# Editing a helical minibinder against a family 2 glycosyl transferase

The starting design is a 90-residue minibinder that lays helix 1 across a family 2 glycosyl transferase from Enterobacteriaceae, with helix 4 alongside. All structures and outcomes here are computed predictions, with no experimental measurement behind them.

Target sequence: MHKVNYAANFPLWQSPQLSLRCNLQWRSFAKVAVLFNAQDKALLGAQCAALSQAGISAEQLWPVARASGSDGRLAELQTQCMVLSEAQRQGWNNVLLFDADFQLVQDERVFAQANRIFASLNRLDWHALLLGGHYQHSSPLLTLPGIARVHHAVSAAAYAVNASYYPVLLNAYHRAIEHAASLNDIWPLLMGKHCWLAVNPGLVSWRDNSPKPFPTCRPAGRERSFRFA

Starting design: MSELDKQIVDRIFGLLAMAELYLQQNDSKKARKTYKKILKIIRKNKNAFKDKKERKKYTKLLKQMKKENPEMANIIDSILKALKKMEKEQ

Predicted starting complex, target first:
Amino acid sequence: MHKVNYAANFPLWQSPQLSLRCNLQWRSFAKVAVLFNAQDKALLGAQCAALSQAGISAEQLWPVARASGSDGRLAELQTQCMVLSEAQRQGWNNVLLFDADFQLVQDERVFAQANRIFASLNRLDWHALLLGGHYQHSSPLLTLPGIARVHHAVSAAAYAVNASYYPVLLNAYHRAIEHAASLNDIWPLLMGKHCWLAVNPGLVSWRDNSPKPFPTCRPAGRERSFRFA
Amino acid sequence: MSELDKQIVDRIFGLLAMAELYLQQNDSKKARKTYKKILKIIRKNKNAFKDKKERKKYTKLLKQMKKENPEMANIIDSILKALKKMEKEQ
Repeated sequence: MHKVNYAANFPLWQSPQLSLRCNLQWRSFAKVAVLFNAQDKALLGAQCAALSQAGISAEQLWPVARASGSDGRLAELQTQCMVLSEAQRQGWNNVLLFDADFQLVQDERVFAQANRIFASLNRLDWHALLLGGHYQHSSPLLTLPGIARVHHAVSAAAYAVNASYYPVLLNAYHRAIEHAASLNDIWPLLMGKHCWLAVNPGLVSWRDNSPKPFPTCRPAGRERSFRFA
Repeated sequence: MSELDKQIVDRIFGLLAMAELYLQQNDSKKARKTYKKILKIIRKNKNAFKDKKERKKYTKLLKQMKKENPEMANIIDSILKALKKMEKEQ
């Protein structure tokens, strides 16, 4: 069975200057999913080229079309479940998920600290690692500068999941589907129970620097459900 | 420093980070268990902490953790005492 080389289907990543690859070791992540809206293939192509330029290999890279449907909450949960289910089935040591609307930080000082963090992850029983976003409540570690324990966050432009956490996170997402809850509802509960970390300063943001909360289905026509504390 | 000694120092670093994470989750029971494991490893592997630079680094970190987490003072003090005993044996 052949593995499809998604990098070969997006010619933009054939030519970029790759001077920044040497400064950030993305190969610590076994697989890198890029969650995109199926109607926006031009964005996907540009973003896969950016990740390749940053040093993510074609074998790591995995474009994932988001599930469709009128219920954005359910579609997002189904997409996340599909990624985590495949990661568990394949036995990957971890999986990194990007929102396709990401922007990579270009700061060598941030990269040097991040590389020390990535090298240290093997020594920790971590469950989830946020690479960028808006954290309502976090506590920096004394033992590992540049890492914080996340107590409250409701979204991230990119996050990674350790293999030990696939079943727990999948079960939480399946229960959210069953109980009409959103990712916004369940992330803070999981952060209170489990080891959710964040890099600080962040490595990834959204392209317009506006936080993108996970979709909810309630209330229809009211925008306040996208706000967070 | 031997490769085995490096592995022991790296393991202690990971356990110290995990203890800090447990304290931030308010899991004093798991944090105390982790500090006890650190003490046991240090007592069994005295050669790994013969390097003065490593002992000083961990002593400074443990003193700050004690200051921020006084409920762990007794077990942290036991670890500090074990490290200081190795200093005297040089």

On helix 1, Asp10, Phe13 and Met18 meet the target's Arg123–Asp125 stretch, while Glu20, Leu21, Gln24 and Gln25 cover its Ser139–Thr143 segment and nearby Arg149. Helix 4 rests on target Leu142 and Thr143. Each mutant is made from the running best, initially this design, and compared with it.

## Mutant 1

The edits are Met18Trp, Glu20Asn, Gln24Asp and Met65Trp. Met18 lies against target Leu124 and Asp125, and Met65 against Thr143; Glu20 and Gln24 hydrogen-bond to the target's Pro140–Thr143 loop. The mutant is predicted to bind far more weakly. It has no reliable pose, perhaps because shorter side chains miss the loop or the tryptophans crowd the interface.

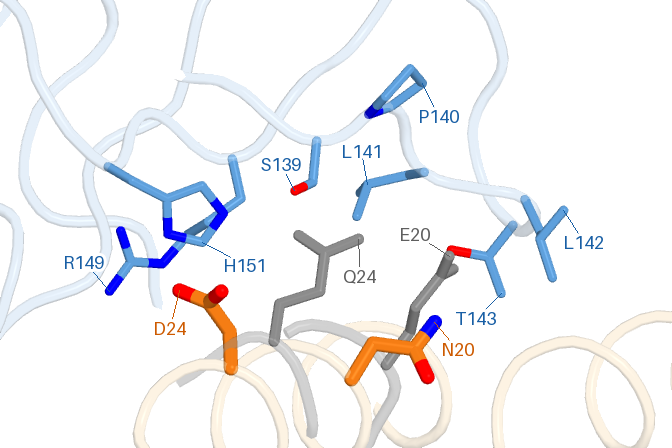
Gln24Asp and Glu20Asn laid onto the earlier pose near target Pro140–Thr143, with old side chains gray, new ones orange and target residues blue. In every panel, a dashed line is a polar contact in that particular model; only those that persist from model to model count as bonds in the text.

## Mutant 2

Gln64Asn shortens a helix 4 side chain resting on target Leu142. The edit is predicted to be tolerated, without gain, and is not kept. Asn64 only grazes that leucine, suggesting the contact contributes little.

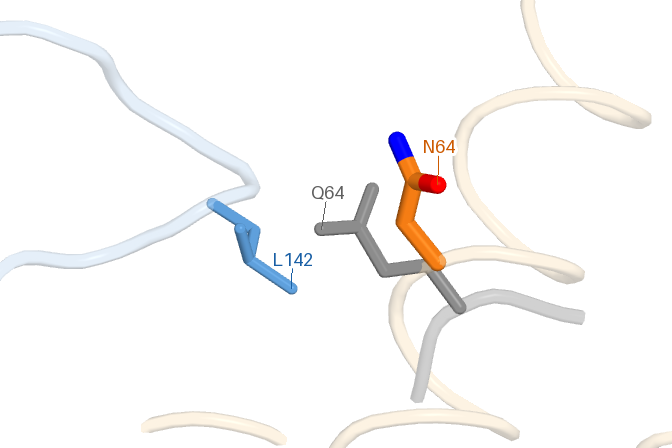
Gln64Asn beside target Leu142.

## Mutant 3

Asp10Asn, Ala17Lys and Glu20Gln alter helix 1. Asp10 forms a salt bridge with target Arg123, Ala17 brushes target Leu124 and Thr143, and Glu20 hydrogen-bonds to the target's Leu142–Thr143 backbone and Thr143 side chain. This mutant greatly underperforms in silico and cannot be placed confidently. Neutralizing the carboxylates or burying a lysine could each be responsible.

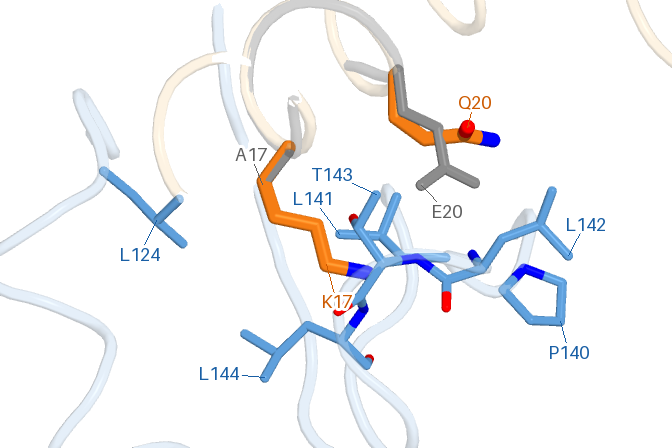
Glu20Gln and Ala17Lys laid onto the earlier pose near target Leu124, Leu142 and Thr143.

## Mutant 4

Met65Ile replaces a helix 4 residue lying against target Thr143. The edit is predicted to boost binding and joins the running best. Ile65 only skims target Leu142 and Thr143, but binder Ala17 now settles onto that threonine. The shorter side chain may let helix 1 seat more closely.

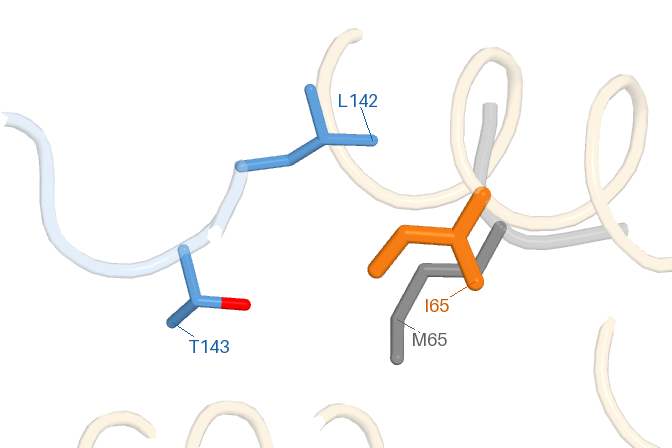
Met65Ile beside target Leu142 and Thr143.

## Mutant 5

Leu21Lys changes a helix 1 residue nestled among target Leu141, Arg149 and Leu197. The edit is predicted to be severely damaging, and no dependable pose emerges. Lysine probably fits poorly because it brings a positive charge into a hydrophobic patch beside an arginine.

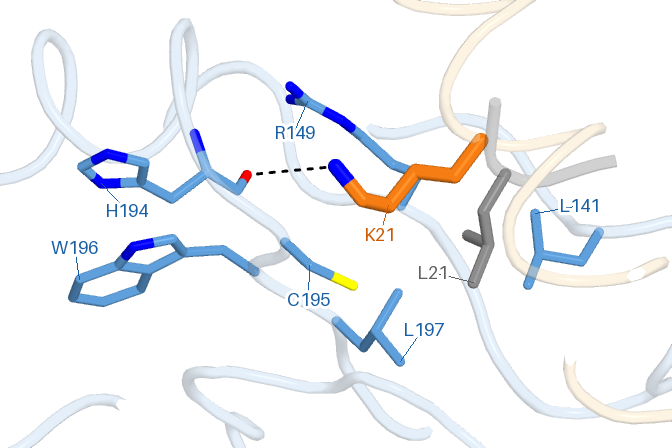
Leu21Lys with target Leu141, Arg149 and Leu197.

## Mutant 6

Ala17Val and Gln25Asp change helix 1 residues that touch target Thr143 and Arg149, respectively. The mutant is superior by the score and becomes the running best. Val17 contacts target Leu124, Thr143 and Leu144, and Asp25 forms a salt bridge with target Arg149, although binder Leu61 loses its packing. Fuller hydrophobic contact and charge pairing may both contribute.

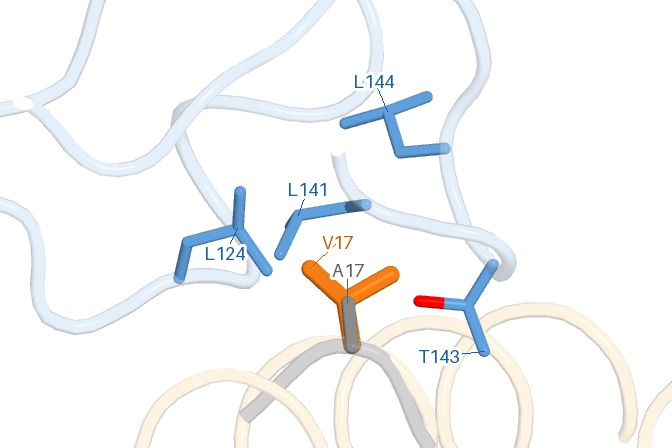
Ala17Val among target Leu124, Thr143 and Leu144.

## Mutant 7

This mutant combines Leu4Lys, Gly14Ala and Thr59Val. Gly14, on helix 1, lightly touches target Arg123 and Leu124; the other positions make no lasting contact. Predicted binding is essentially unchanged, so the running best stands. Ala14 rests its methyl group on target Arg123, apparently adding little in this combination.

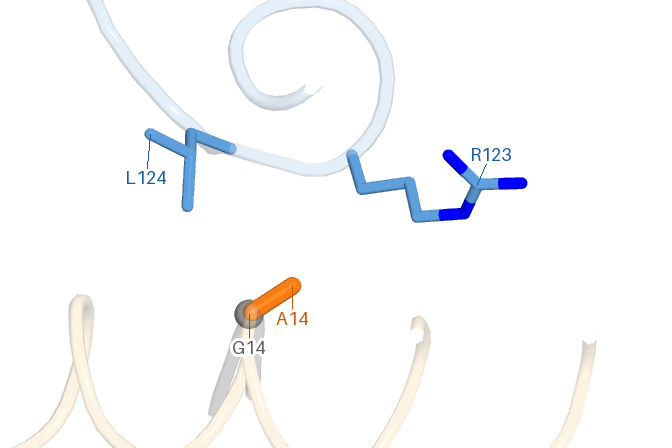
Gly14Ala beside target Arg123 and Leu124.

## Mutant 8

Asp10Phe and Glu20Leu put hydrophobic residues in place of the acids that engage target Arg123 and the Leu142–Thr143 backbone. The result is far inferior by the score, with an uncertain pose. Neither new side chain can form a salt bridge or conventional hydrogen bond, a likely cause.

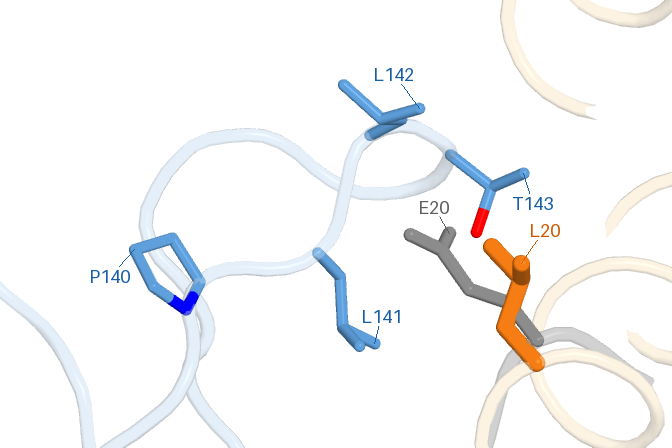
Glu20Leu laid onto the earlier pose near target Pro140–Thr143.

## Mutant 9

The edits are Val17Gly and Glu20Lys. Val17 sits against target Leu124, Thr143 and Leu144, one helical turn from the loop-binding Glu20. Predicted binding is much weaker, and no convincing placement remains. Glycine gives up side-chain packing and lysine cannot accept hydrogen bonds from backbone amides, so either could explain the loss.

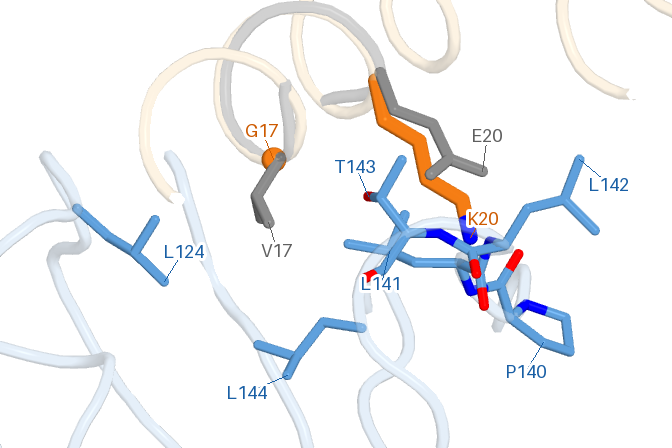
Glu20Lys and Val17Gly laid onto the earlier pose near target Leu124 and Leu142–Leu144.

## Mutant 10

Gly14Glu and Gln64Asp introduce acids where Gly14 grazes target Arg123 and Leu124 and Gln64 meets target Leu142. The mutant performs comparably in silico and is not carried forward. Glu14 lies against both its target neighbors, while Asp64 makes only faint contact. Binder Leu61 and Ile65 gain packing as Met18 and Leu21 lose some, changes that may cancel.

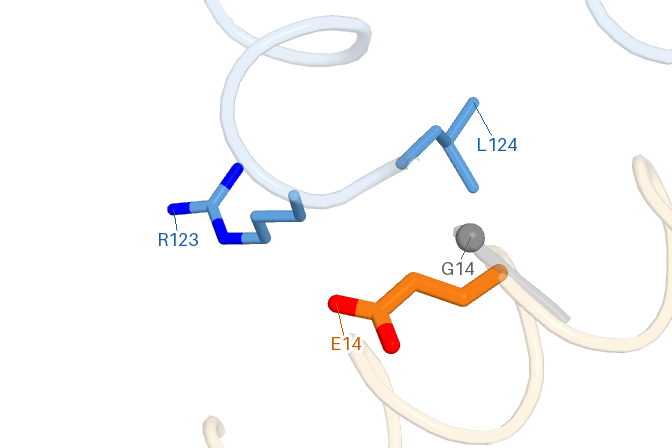
Gly14Glu beside target Arg123 and Leu124.

## Mutant 11

Phe13Tyr accompanies Glu20Gly. Phe13, on helix 1, leans on target Thr143 and Leu144, in the loop that Glu20 hydrogen-bonds to. Together the edits are predicted to diminish binding sharply, leaving the pose unresolved. Loss of the glutamate is a plausible cause, though the added hydroxyl is not tested separately.

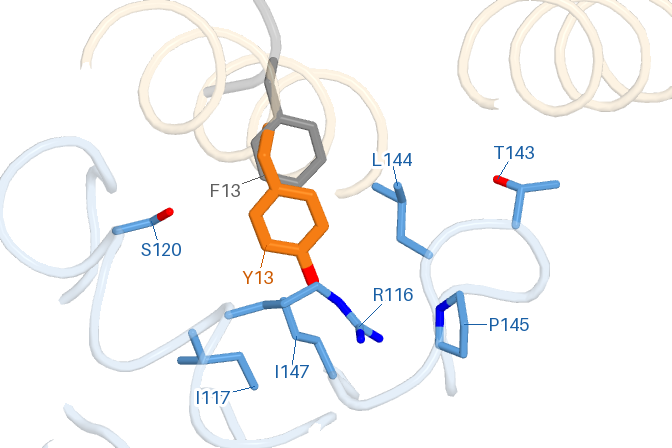
Phe13Tyr with target Ile117, Ser120, Thr143 and Leu144.

## Mutant 12

Met18Ala and Glu20Tyr replace residues that cover target Leu124–Asp125 and Leu141–Thr143, respectively. The mutant underperforms in silico by a wide margin and lacks a trustworthy pose. Alanine presumably offers less packing, and a bulky, neutral tyrosine is unlikely to mimic a carboxylate.

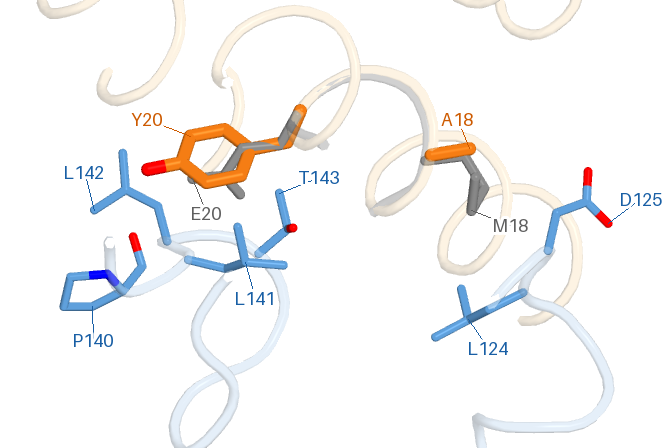
Glu20Tyr and Met18Ala laid onto the earlier pose near target Leu124, Asp125 and Leu141–Thr143.

## Mutant 13

Glu20Ala alone trims the side chain that lies along target Leu141 and hydrogen-bonds to Leu142 and Thr143. The mutant is predicted to bind far more weakly, with no reliable placement. This isolates Glu20 as a likely anchor, whose loss could suffice to explain the earlier mutants that replace it.

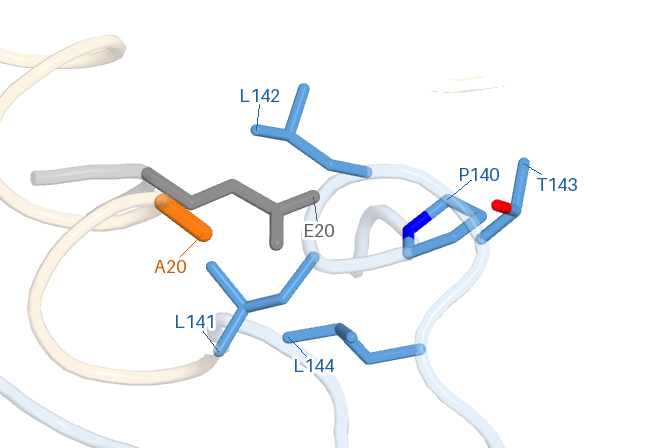
Glu20Ala with target Pro140–Leu144.

## Mutant 14

Gln7Glu, Tyr35Lys and Glu71Lys fall on helices 1, 2 and 5, at positions without persistent target contact. The combination is predicted to be advantageous and becomes the running best. Glu7 forms a salt bridge with target Arg123, while neither lysine engages the target. The pose also shifts, bringing binder Asp10, Leu16 and Tyr58 onto target Leu12, Thr143 and Pro11, respectively. The charge pair and broader footprint probably help, but no edit is isolated.

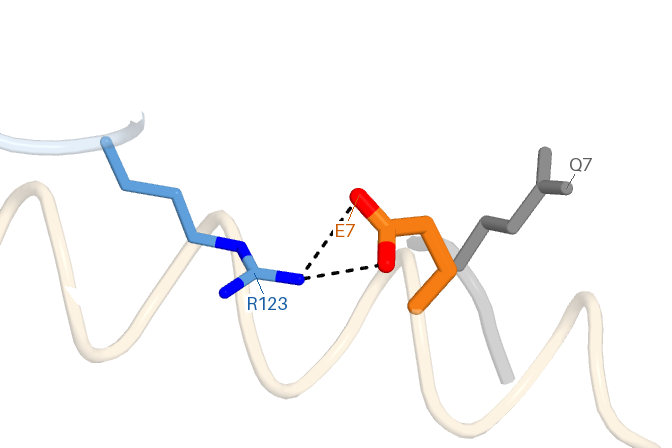
Gln7Glu beside target Arg123, with the old binder laid onto the new pose.

## Mutant 15

The edits are Gly14Ala, Ile41Leu, Leu61Ala and Asn69Asp. Gly14 brushes target Leu12, Arg123 and Leu124; Leu61 now rests on target Asn9 and Phe10; and Asn69, in a loop, touches target Leu142. Ile41, on helix 2, has no steady contact. The mutant outperforms the running best in silico and replaces it.

Ala14 meets target Arg123, Ala61 keeps the leucine's partners, and binder Ile65 settles onto target Leu142 as Asp69 largely withdraws. Helix 4 may fit more snugly, but the contacts give no clear explanation, and Gly14Ala also appears in mutant 7 without benefit.

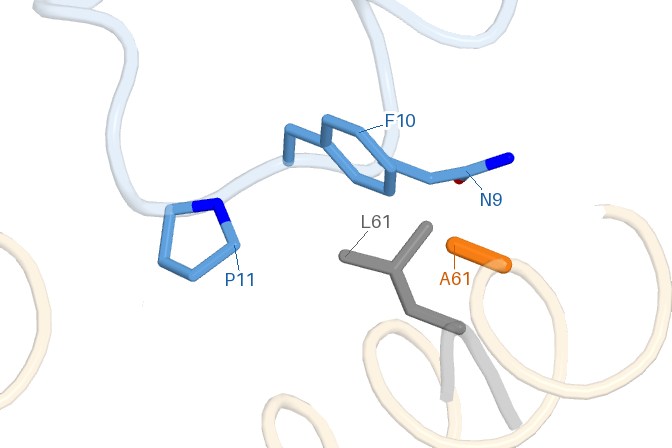
Leu61Ala beside target Asn9, Phe10 and Pro11.

## Mutant 16

Glu20Asp keeps the charge but shortens the side chain bonded to the target's Leu142–Thr143 backbone and Thr143 hydroxyl. The mutant is inferior by the score. Asp20 retains the hydroxyl bond but loses those to the backbone, and binder Glu68 leaves target Leu142. Reach therefore seems to matter along with charge.

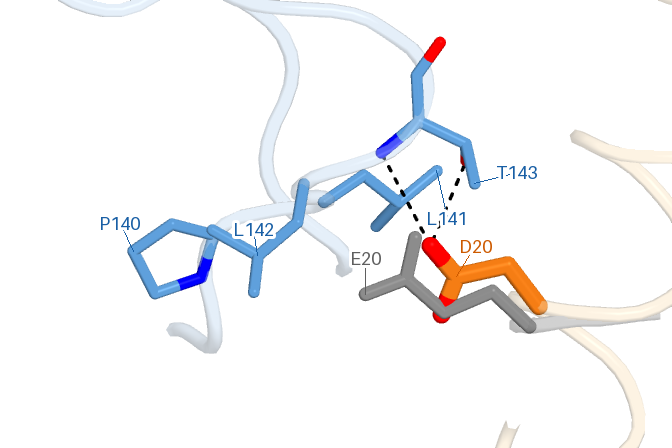
Glu20Asp beside target Pro140–Thr143.

## Mutant 17

Asp10Asn, Val17Leu, Met18Ser and Glu68Tyr come together. Asp10 pairs with target Arg123, Val17 and Met18 both contact target Leu124, and Glu68, on helix 4, hydrogen-bonds to target Tyr6 and touches Leu142. The set is predicted to be highly damaging. Leu17 additionally reaches target Leu141, but Asn10, Ser18 and Tyr68 make only glancing contacts. The lost salt bridge, hydrogen bond and packing probably all count, and leucine's own effect remains unknown.

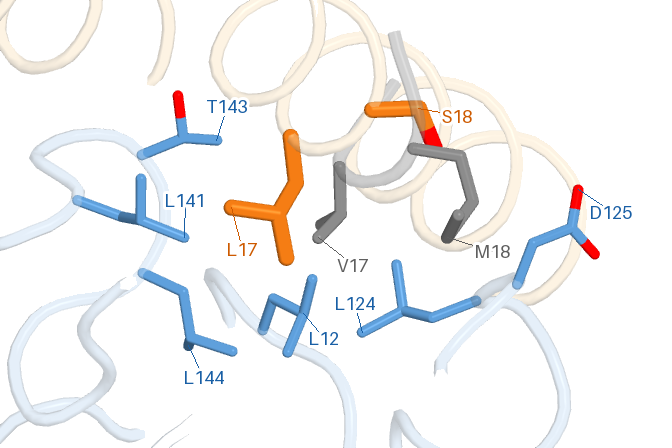
Val17Leu and Met18Ser near target Leu124, Asp125 and Leu141.

## What the predictions favor

The overall best is mutant 15, which is predicted to bind far more tightly than the start and has a confidently modelled interface. It carries Gln7Glu, Gly14Ala, Ala17Val, Gln25Asp, Tyr35Lys, Ile41Leu, Leu61Ala, Met65Ile, Asn69Asp and Glu71Lys.

Final design: MSELDKEIVDRIFALLVMAELYLQDNDSKKARKTKKKILKLIRKNKNAFKDKKERKKYTKALKQIKKEDPKMANIIDSILKALKKMEKEQ

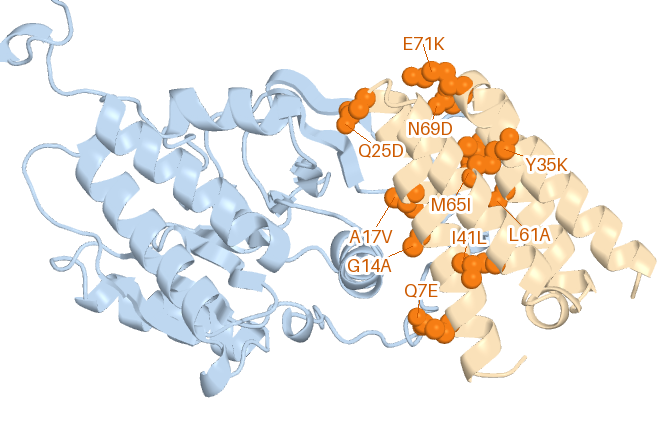
The final complex, with the target pale blue, the binder pale orange and side chains that differ from the start as orange spheres.

The predictions favor a helix presenting glutamate at position 20, long enough to reach the target's Leu142–Thr143 backbone. Around it, hydrophobic Val17, Met18 and Leu21 cover target Leu124, Leu141, Leu144 and Leu197. Acids at binder positions 7 and 10 pair with target Arg123, and one at 25 with Arg149, although the evidence for these, as for positions 17 and 18, comes from combined edits. On helix 4, isoleucine is preferred to methionine at 65, while 64 tolerates shorter side chains in the earlier pose.

The predictions argue most directly against replacing Glu20, even with aspartate, and against lysine at 21. Removing the charge at 10 or changing the size of Met18 also warrants caution.